A tryptophan on one of the target's strands sat between both contacting helices of a small binder, with tyrosines, leucines and acidic residues spread around it. The target was the ribosomal silencing factor RsfS from a Myxococcales bacterium, and the binder was an 85-residue minibinder. Nothing was measured in a laboratory: every structure was computed, and each outcome was judged from the modelled interface.

Target sequence: MTSPTAPTPDTTDAPNQAADDTARRTALQIVGAALDKKAVNAQIVDVRGKVDYCDYVVVMSGRSDRQVTAITKGIDRDLREKHGVRPLGVEGLAQARWVLMDFGDVIVHVFHDEVRGYYDLEALWMDAPRVPYDAAPAD

Starting binder: DMMFYFAFLAVKRIRKNGLNMEEVKEFLKKFRKKMEKIQKEIEEEYKDEDTEEARKKIMQKVFKAGHELFEKLLEEFLEEKKKEQ

Modelled complex:
């Protein structure tokens, strides 16, 4: 009795998949840095196919203008120092009520908690998928 | 003030289409005028109600309408600039 020989599978590299992973990875790194500064209610919204100017929108809150500033500076510092990533621009930091950070394919909104309810930004994409992230558990 | 947010979007969207900052400023001037009109109309809907809930609802409605206006006006603006080229 002889057994047939199974063929060996071939693998072909797929170009361009690293670019999609890069934007999602950046969004997750941003939330990680923000959580270190006690950001609350962070959401990563996958807007691919819904808008043409970015892949992800990240929305989060700080409870004071000082915390909004700390979150923004913490994101900027951690992404630069730990990941080699810099924003193309940052707007709104002087007032620290609504800060916008442009990371190219990822756009970050850091709201003062009082301001976030006035705009309800994430409702623009209620049906868009959310990217899960690993939040530190409360003890 | 939500206008800085729409200014950011205008820079990102219009520059992506190869247009310059003068064209961004031109778009934003048109957008701001229409937004002010929409805001006044929405505020008039709540003229008899001066509560924090009403103020939040006004801003939410203005922001949503602003996004709708932005997309419509941007599409028209980019089509106009293609015809001028």
């Amino acid at each position: 009795m002889t057994s047939p020989t199974a063929p060996t599978p071939d693998t072909t590299d797929a170009p361009n998949q690293a670019a999609d992973d890069t934007a999602r990875r950046t969004a997750l790194q941003i939330v990680g840095a923000a959580l270190d500064k006690k950001a609350v209610n962070a959401q990563i919204v996958d807007v691919r196919g819904k808008v043409d100017y970015c892949d992800y929108v990240v929305v989060m809150s700080g409870r004071s203008d000082r915390q909004v500033t700390a979150i923004t500076k913490g994101i900027d510092r951690d992404l630069r120092e730990k990941h080699g990533v810099r924003p193309l621009g940052v707007e709104g930091l002087a007032q620290a009520r609504w800060v916008l950070m442009d990371f190219g394919d990822v756009i970050v909104h850091v709201f003062h908690d009082e301001v976030r309810g006035y705009y309800d930004l994430e409702a623009l994409w209620m049906d868009a998928p959310r990217v899960p992230y690993d939040a530190a558990p409360a003890d | 003030d939500m206008m800085f947010y729409f200014a950011f979007l205008a820079v990102k969207r219009i520059r992506k289409n190869g247009l310059n900052m003068e064209e961004v400023k031109e778009f934003l001037k048109k957008f701001r005028k229409k937004m002010e009109k929409i805001q006044k109309e929405i505020e008039e809907e709540y003229k008899d109600e001066d509560t924090e809930e009403a103020r939040k609802k006004i801003m939410q409605k203005v922001f949503k309408a602003g996004h709708e206006l932005f997309e419509k006006l941007l599409e028209e603006f980019l089509e106009e600039k293609k015809k001028e080229q």

The binder's first helix lay across the target's strand residues W98, L100, D102 and I107 and reached the loop carrying D52 and Y53. Its third helix met the target stretch from G117 to L124. Each trial edited the parent sequence, meaning the best design so far. All edited positions belong to the binder, and their contact partners belong to the target.

## Trial 1: positions 9 and 56

The edits were L to I at position 9, where leucine lay against Y53, and K to L at position 56, where the third helix touched Y118. The variant was predicted to bind more weakly. Both new side chains kept those partners, but binder Q60 lost a backbone hydrogen bond to Y118, perhaps reflecting a small shift of the third helix.

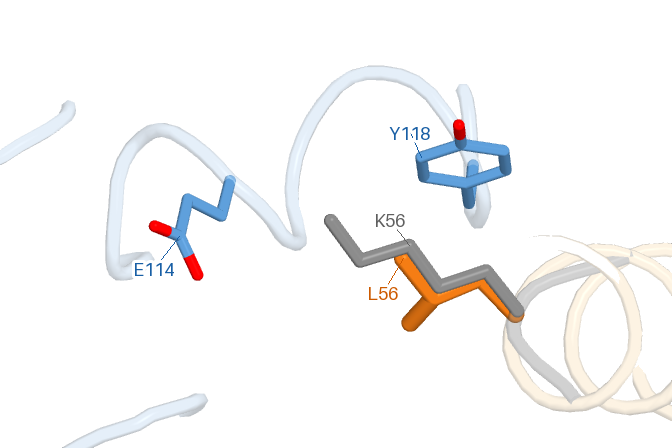
K to L at position 56 near target E114 and Y118, with the old side chain gray, the new one orange and target residues blue. Throughout, dashed lines are the polar contacts of just the one model drawn; the description keeps to bonds found in a majority of the models.

## Trial 2: positions 12 and 13

K to Y at position 12 came with R to N at position 13. K12 had formed a salt bridge with D102, hydrogen-bonded to the G104 backbone and touched Y53 and I107, while R13 had paired with D52 and rested on Y53. The model made binding far less likely and could not place the binder reliably. Removing both positive charges beside these aspartates was a plausible cause.

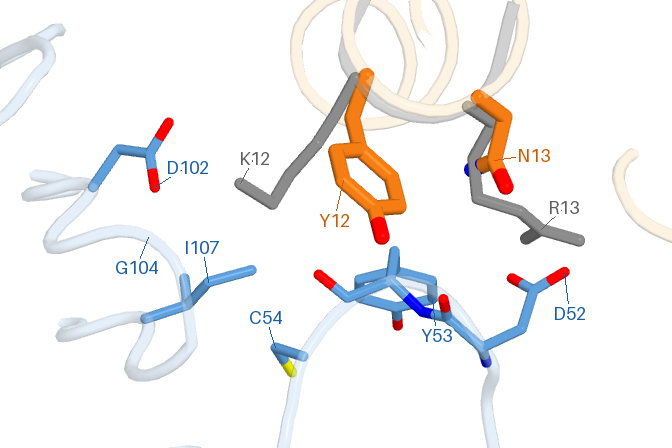
K to Y at position 12 and R to N at position 13, with target D52, Y53, D102 and G104.

## Trial 3: positions 8 and 63

This trial made F to Y at position 8 and F to P at position 63. F8 had covered L100, D102 and I107, and F63 had nestled among W98, Y119, L121 and L124. The pair was predicted to be severely damaging, leaving no dependable pose. Proline was the likelier culprit, since it removes the ring and disrupts helical hydrogen bonding.

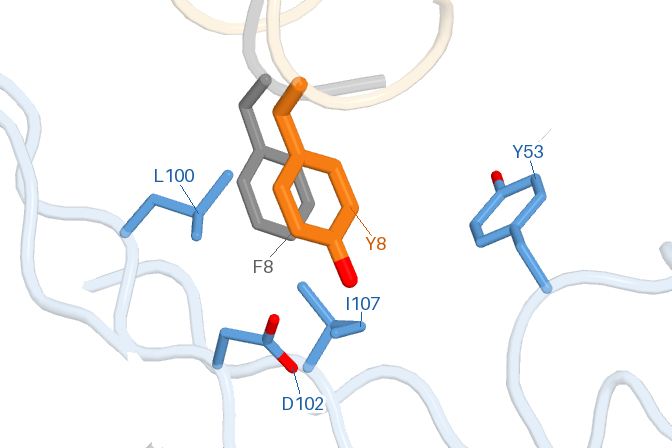
F to Y at position 8, with target L100, D102 and I107.

## Trial 4: positions 8 and 13

F to L at position 8 replaced the ring over L100, D102 and I107, and R to N at position 13 replaced the partner of D52 and Y53. These edits were expected to reduce affinity. L8 no longer reached L100, N13 touched only Y53, and binder F4 slipped from W98 toward G92. The smaller leucine may have let the first helix settle differently.

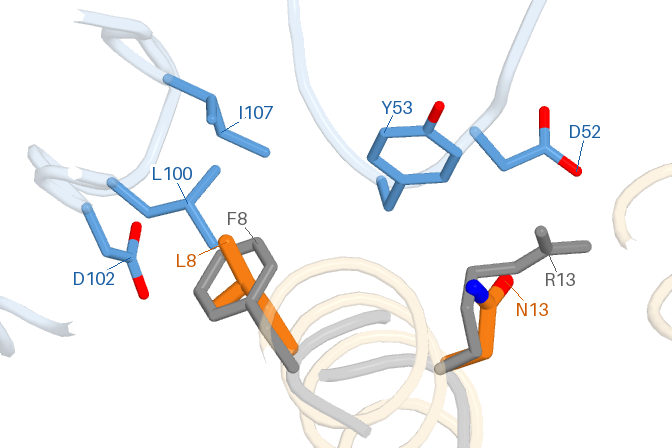
F to L at position 8 and R to N at position 13, with target D52, Y53, L100 and I107.

## Trial 5: positions 2 and 52

M to I at position 2 altered a contact with Y119, and E to I at position 52 altered a residue that only grazed Y118. Together they were predicted to diminish binding. Both isoleucines kept those contacts and binder F4 gained L100, so the contacts did not explain the decline.

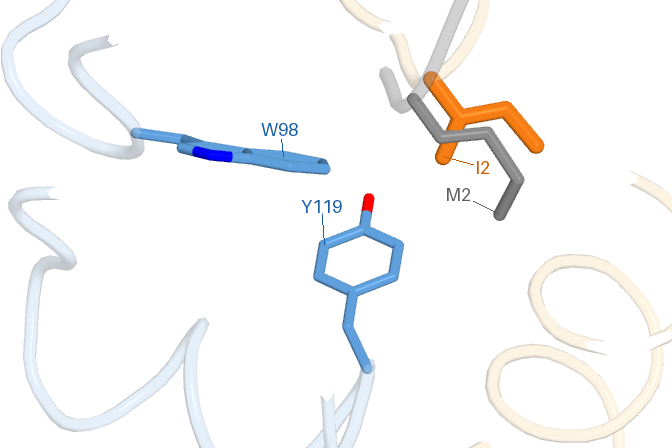
M to I at position 2, with target W98 and Y119.

## Trial 6: positions 9 and 52

L to K at position 9, against Y53, was combined with E to R at position 52, at the fringe of Y118. Much weaker binding was predicted, and the binder's placement became uncertain. A charge may have been poorly accommodated in leucine's nonpolar spot, though the charge reversal at 52 could also have contributed.

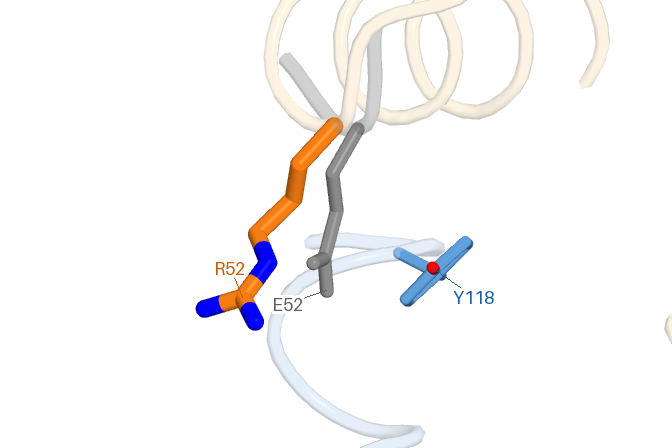
E to R at position 52, beside target Y118.

## Trial 7: positions 12 and 63

The edits were K to R at position 12, the link to D102 and G104, and F to K at position 63, the ring among W98, Y119, L121 and L124. By the model, this variant was far less likely to bind, and no credible complex emerged. Burying lysine among nonpolar residues was probably costly, which left arginine's own effect unknown.

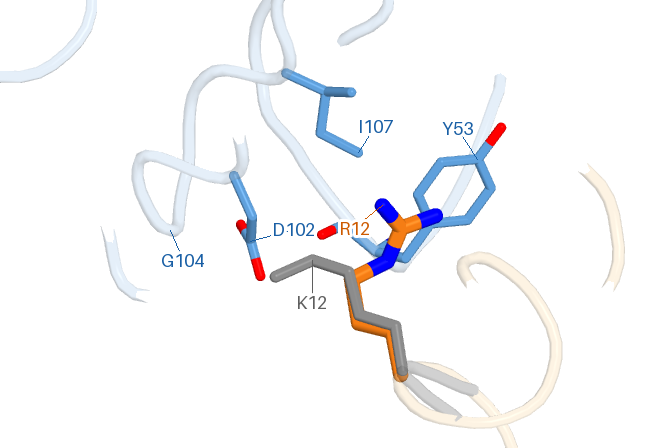
K to R at position 12, with target Y53, D102, G104 and I107.

## Trial 8: positions 8 and 12

F to Q at position 8 and K to L at position 12 changed two residues that both contacted D102 and I107. A sharp fall in affinity was expected. No reliable pose remained, plausibly because the edits put a polar group over nonpolar L100 and a nonpolar group beside charged D102.

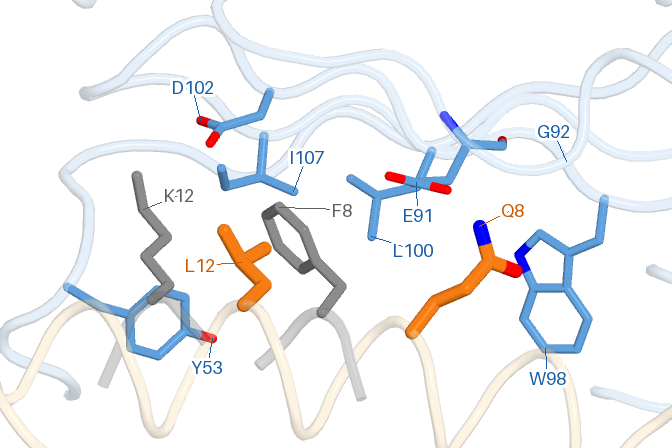
F to Q at position 8 and K to L at position 12, with target L100, D102 and I107.

## Trial 9: positions 5 and 8

Y to M at position 5 replaced a ring touching W98, H109 and L121, while F to W at position 8 enlarged the one over L100 and I107. The combination was predicted to diminish binding greatly. The model found no convincing arrangement; lost aromatic packing at 5, crowding at 8, or both could have been responsible.

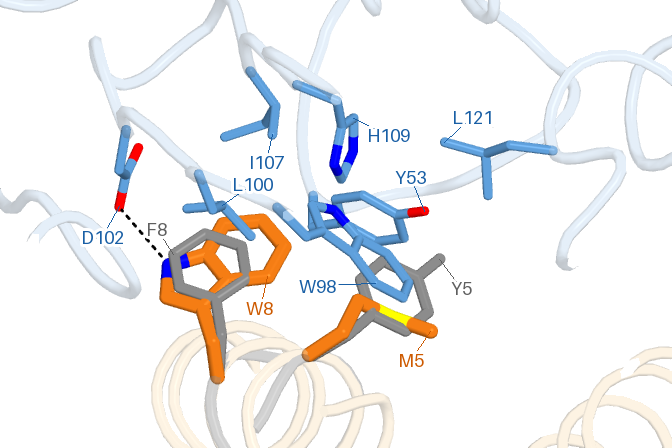
Y to M at position 5 and F to W at position 8, with target W98, L100, I107 and H109.

## Trial 10: positions 8 and 16

F to L at position 8, over L100, D102 and I107, was paired with K to Y at position 16, where lysine had hydrogen-bonded to the D52 backbone. The variant was predicted to bind more weakly. Y16 only brushed D52, L8 lost L100, and binder F4 again left W98. The same rearrangement as in trial 4 pointed to leucine as the shared cause.

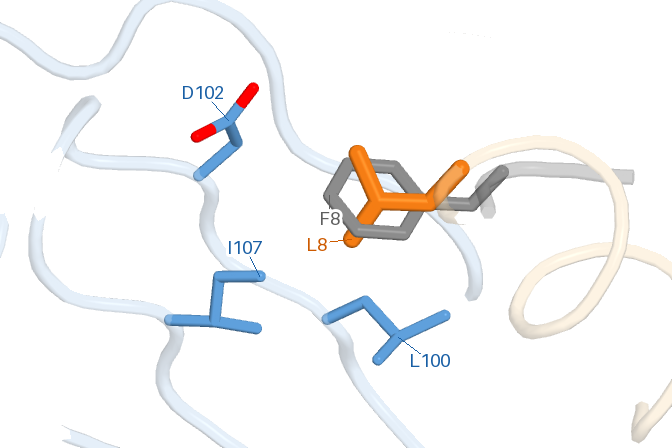
F to L at position 8, with target L100, D102 and I107.

## Trial 11: positions 4 and 5

The edits were F to M at position 4, which touched E91 and W98, and Y to F at position 5, which touched W98, H109 and L121. They were expected to enhance affinity, and the variant became the parent sequence. The partners were unchanged, so the contacts offered no explanation. Flexible methionine may have fitted better, or dropping the hydroxyl may have eased burial of the ring.

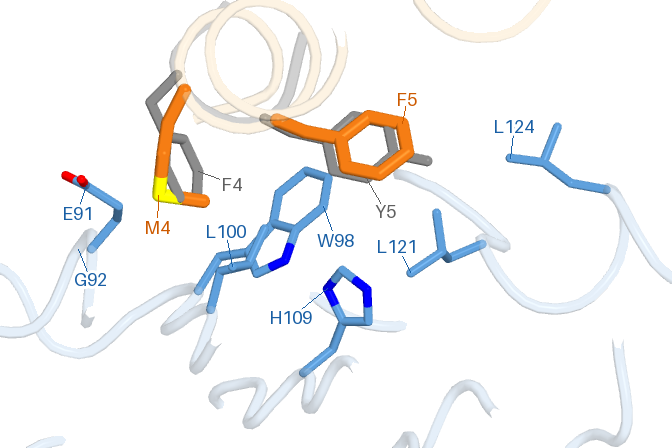
F to M at position 4 and Y to F at position 5, with target E91, W98, H109 and L121.

## Trial 12: positions 60 and 63

Q to V at position 60 came with F to L at position 63. Q60 had hydrogen-bonded to the G117 backbone and touched Y118, and F63 had sat among W98, Y119, L121 and L124. The prediction was for far weaker binding, with no trustworthy pose. Valine cannot make that side-chain bond and leucine fills less space, so the third helix may have lost both holds.

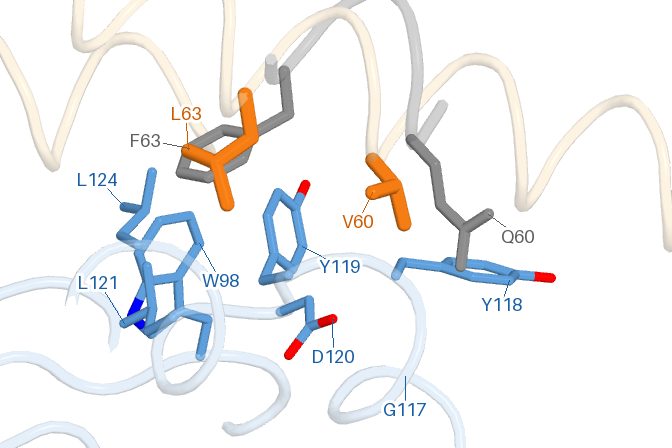
Q to V at position 60 and F to L at position 63, with target W98, G117, Y118 and L124.

## Trial 13: positions 8 and 13

F to Y at position 8, over L100, D102 and I107, accompanied R to I at position 13, the partner of D52 and Y53. The pair was predicted to be tolerated, with little change, and the parent sequence was kept. Y8 hydrogen-bonded to D102 and reached G89 and E91 but left I107, while I13 kept only Y53. Gains and losses may have cancelled, and the result strengthened the case against proline in trial 3.

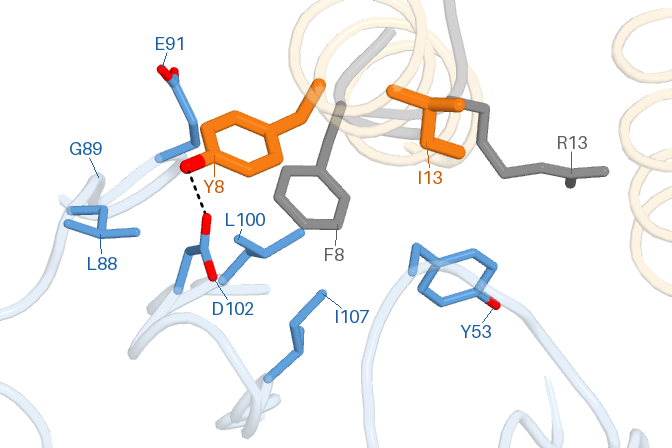
F to Y at position 8 and R to I at position 13, with target Y53, E91, L100 and D102.

## Trial 14: positions 12 and 63

K to M at position 12 removed the amine bonded to D102 and G104, and F to Y at position 63 added a hydroxyl to the ring among W98, Y119, L121 and L124. Binding became much less likely by the model, which gave no firm placement. Either the missing charge or a buried hydroxyl could have accounted for it.

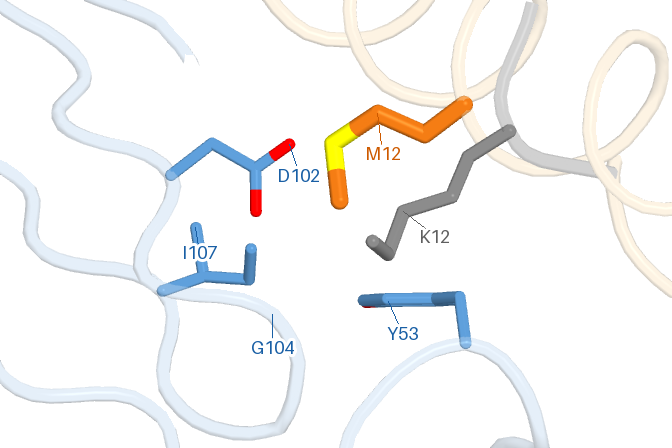
K to M at position 12, with target Y53, D102, G104 and I107.

## Trial 15: positions 9 and 13

L to Y at position 9 and R to Y at position 13 changed two residues resting on Y53, the arginine also pairing with D52. The edits were expected to reduce affinity greatly. Yet Y9 kept Y53 and gained a hydrogen bond to H109, and Y13 touched D52 and Y53. The salt bridge was gone, but trial 13 had tolerated that, so the contacts left the size of the drop unexplained. The two rings may have crowded the loop.

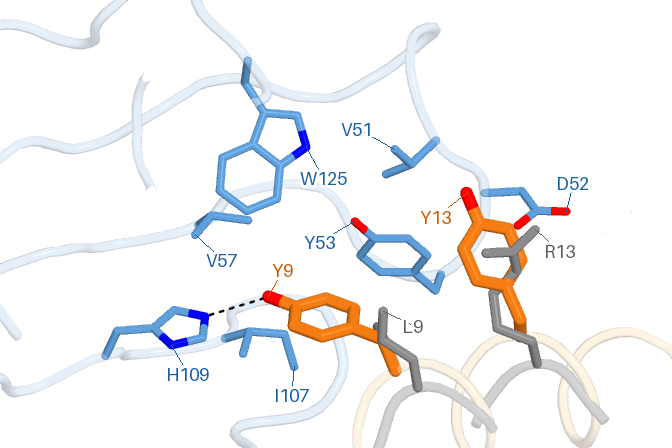
L to Y at position 9 and R to Y at position 13, with target D52, Y53 and H109.

## Trial 16: positions 13 and 71

R to Q at position 13, the partner of D52 and Y53, was combined with E to L at position 71, a third-helix site with no lasting target contact. This was predicted to boost binding, and both edits entered the parent sequence. Q13 stayed on Y53 and hydrogen-bonded to the D52 backbone, which binder K16 released. L71 also met Y53, and binder M4 and F5 gained L100. Fuller burial of Y53 was a plausible reason, though neither edit was tried alone.

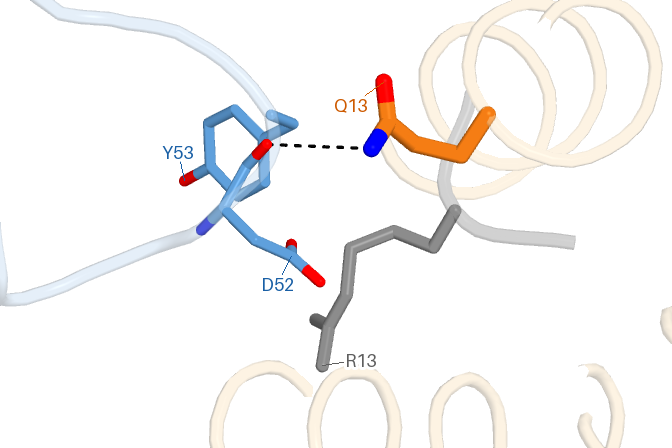
R to Q at position 13, with target D52 and Y53.

## Trial 17: positions 4 and 62

The edits were M to R at position 4, which lay on E91, W98 and L100, and V to T at position 62, which had no persistent partner. Predicted affinity was essentially unchanged, so the parent sequence stayed. R4 traded its packing for a hydrogen bond to the W98 backbone, perhaps an even exchange, and T62 remained off the interface.

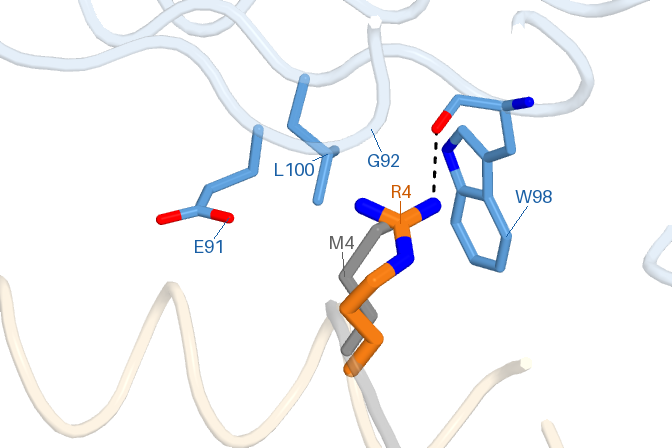
M to R at position 4, with target E91, W98 and L100.

## Trial 18: positions 4 and 5

M to Q at position 4 and F to E at position 5 replaced neighbours that shared W98 and L100, with M4 also touching E91 and F5 touching H109. They were predicted to be highly damaging, and the pose was no longer well defined. Since position 4 had accepted arginine, burying a carboxylate in place of F5 seemed the greater problem.

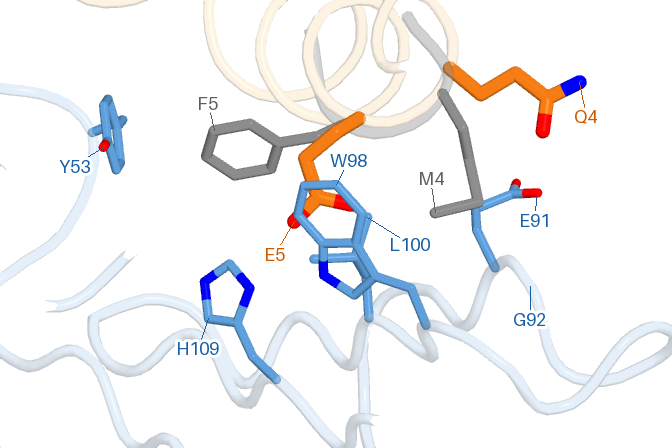
M to Q at position 4 and F to E at position 5, with target E91, W98, L100 and H109.

## Trial 19: positions 9 and 63

L to V at position 9, against Y53, came with F to I at position 63, among W98, Y119, L121 and L124. The model made this variant less likely to bind. V9 kept Y53, but I63 retained only Y119 and L124, and binder M2 and F8 lost Y119 and I107 respectively. The smaller side chains probably left the interface underfilled.

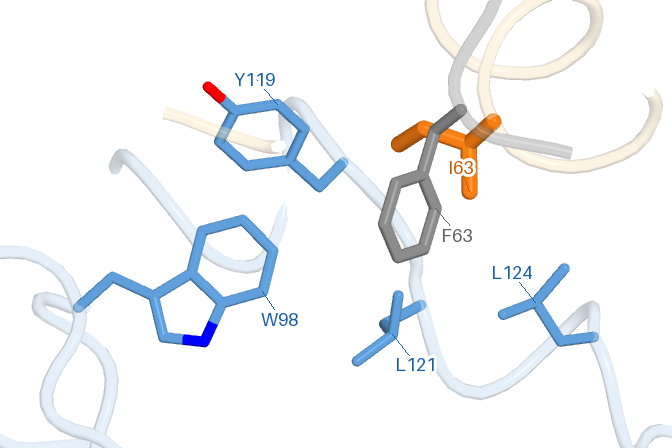
F to I at position 63, with target W98, Y119, L121 and L124.

## The final design

The best design came from trial 16 and carried F to M at position 4, Y to F at position 5, R to Q at position 13 and E to L at position 71. It was predicted to bind far more tightly than the start, with a confidently modelled interface.

Final binder: DMMMFFAFLAVKQIRKNGLNMEEVKEFLKKFRKKMEKIQKEIEEEYKDEDTEEARKKIMQKVFKAGHELFLKLLEEFLEEKKKEQ

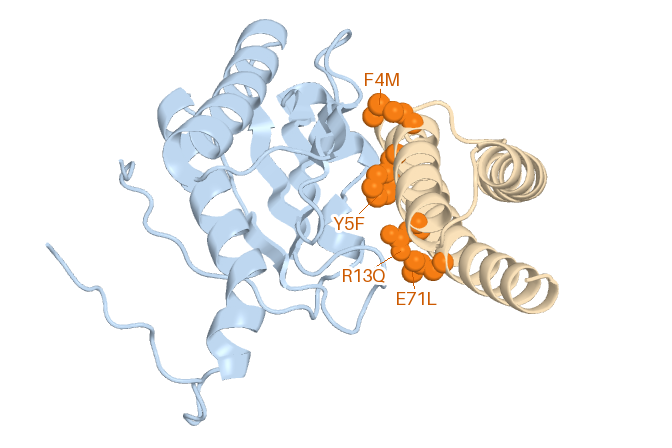
The whole final complex, with the target pale blue, the binder pale orange and the side chains that differ from the start as orange spheres.

## What the target wants

The predictions favored an aromatic core: binder F5 against W98, L100 and H109, F8 over L100 and I107, and F63 among W98, Y119, L121 and L124. Tyrosine was also workable at 5 and 8, and position 4 accepted methionine or arginine. Around the core, they favored K12 bonded to D102 and G104, Q60 and Q13 bonded to the backbones of G117 and D52, and L9 and L71 against Y53. The salt bridge to D52 appeared dispensable.

The predictions argued against non-aromatic residues at 5 or 8, a charge at 9, paired tyrosines at 9 and 13, and every replacement tried for K12 or F63. Because edits always came in pairs, these preferences remained inferences rather than isolated effects.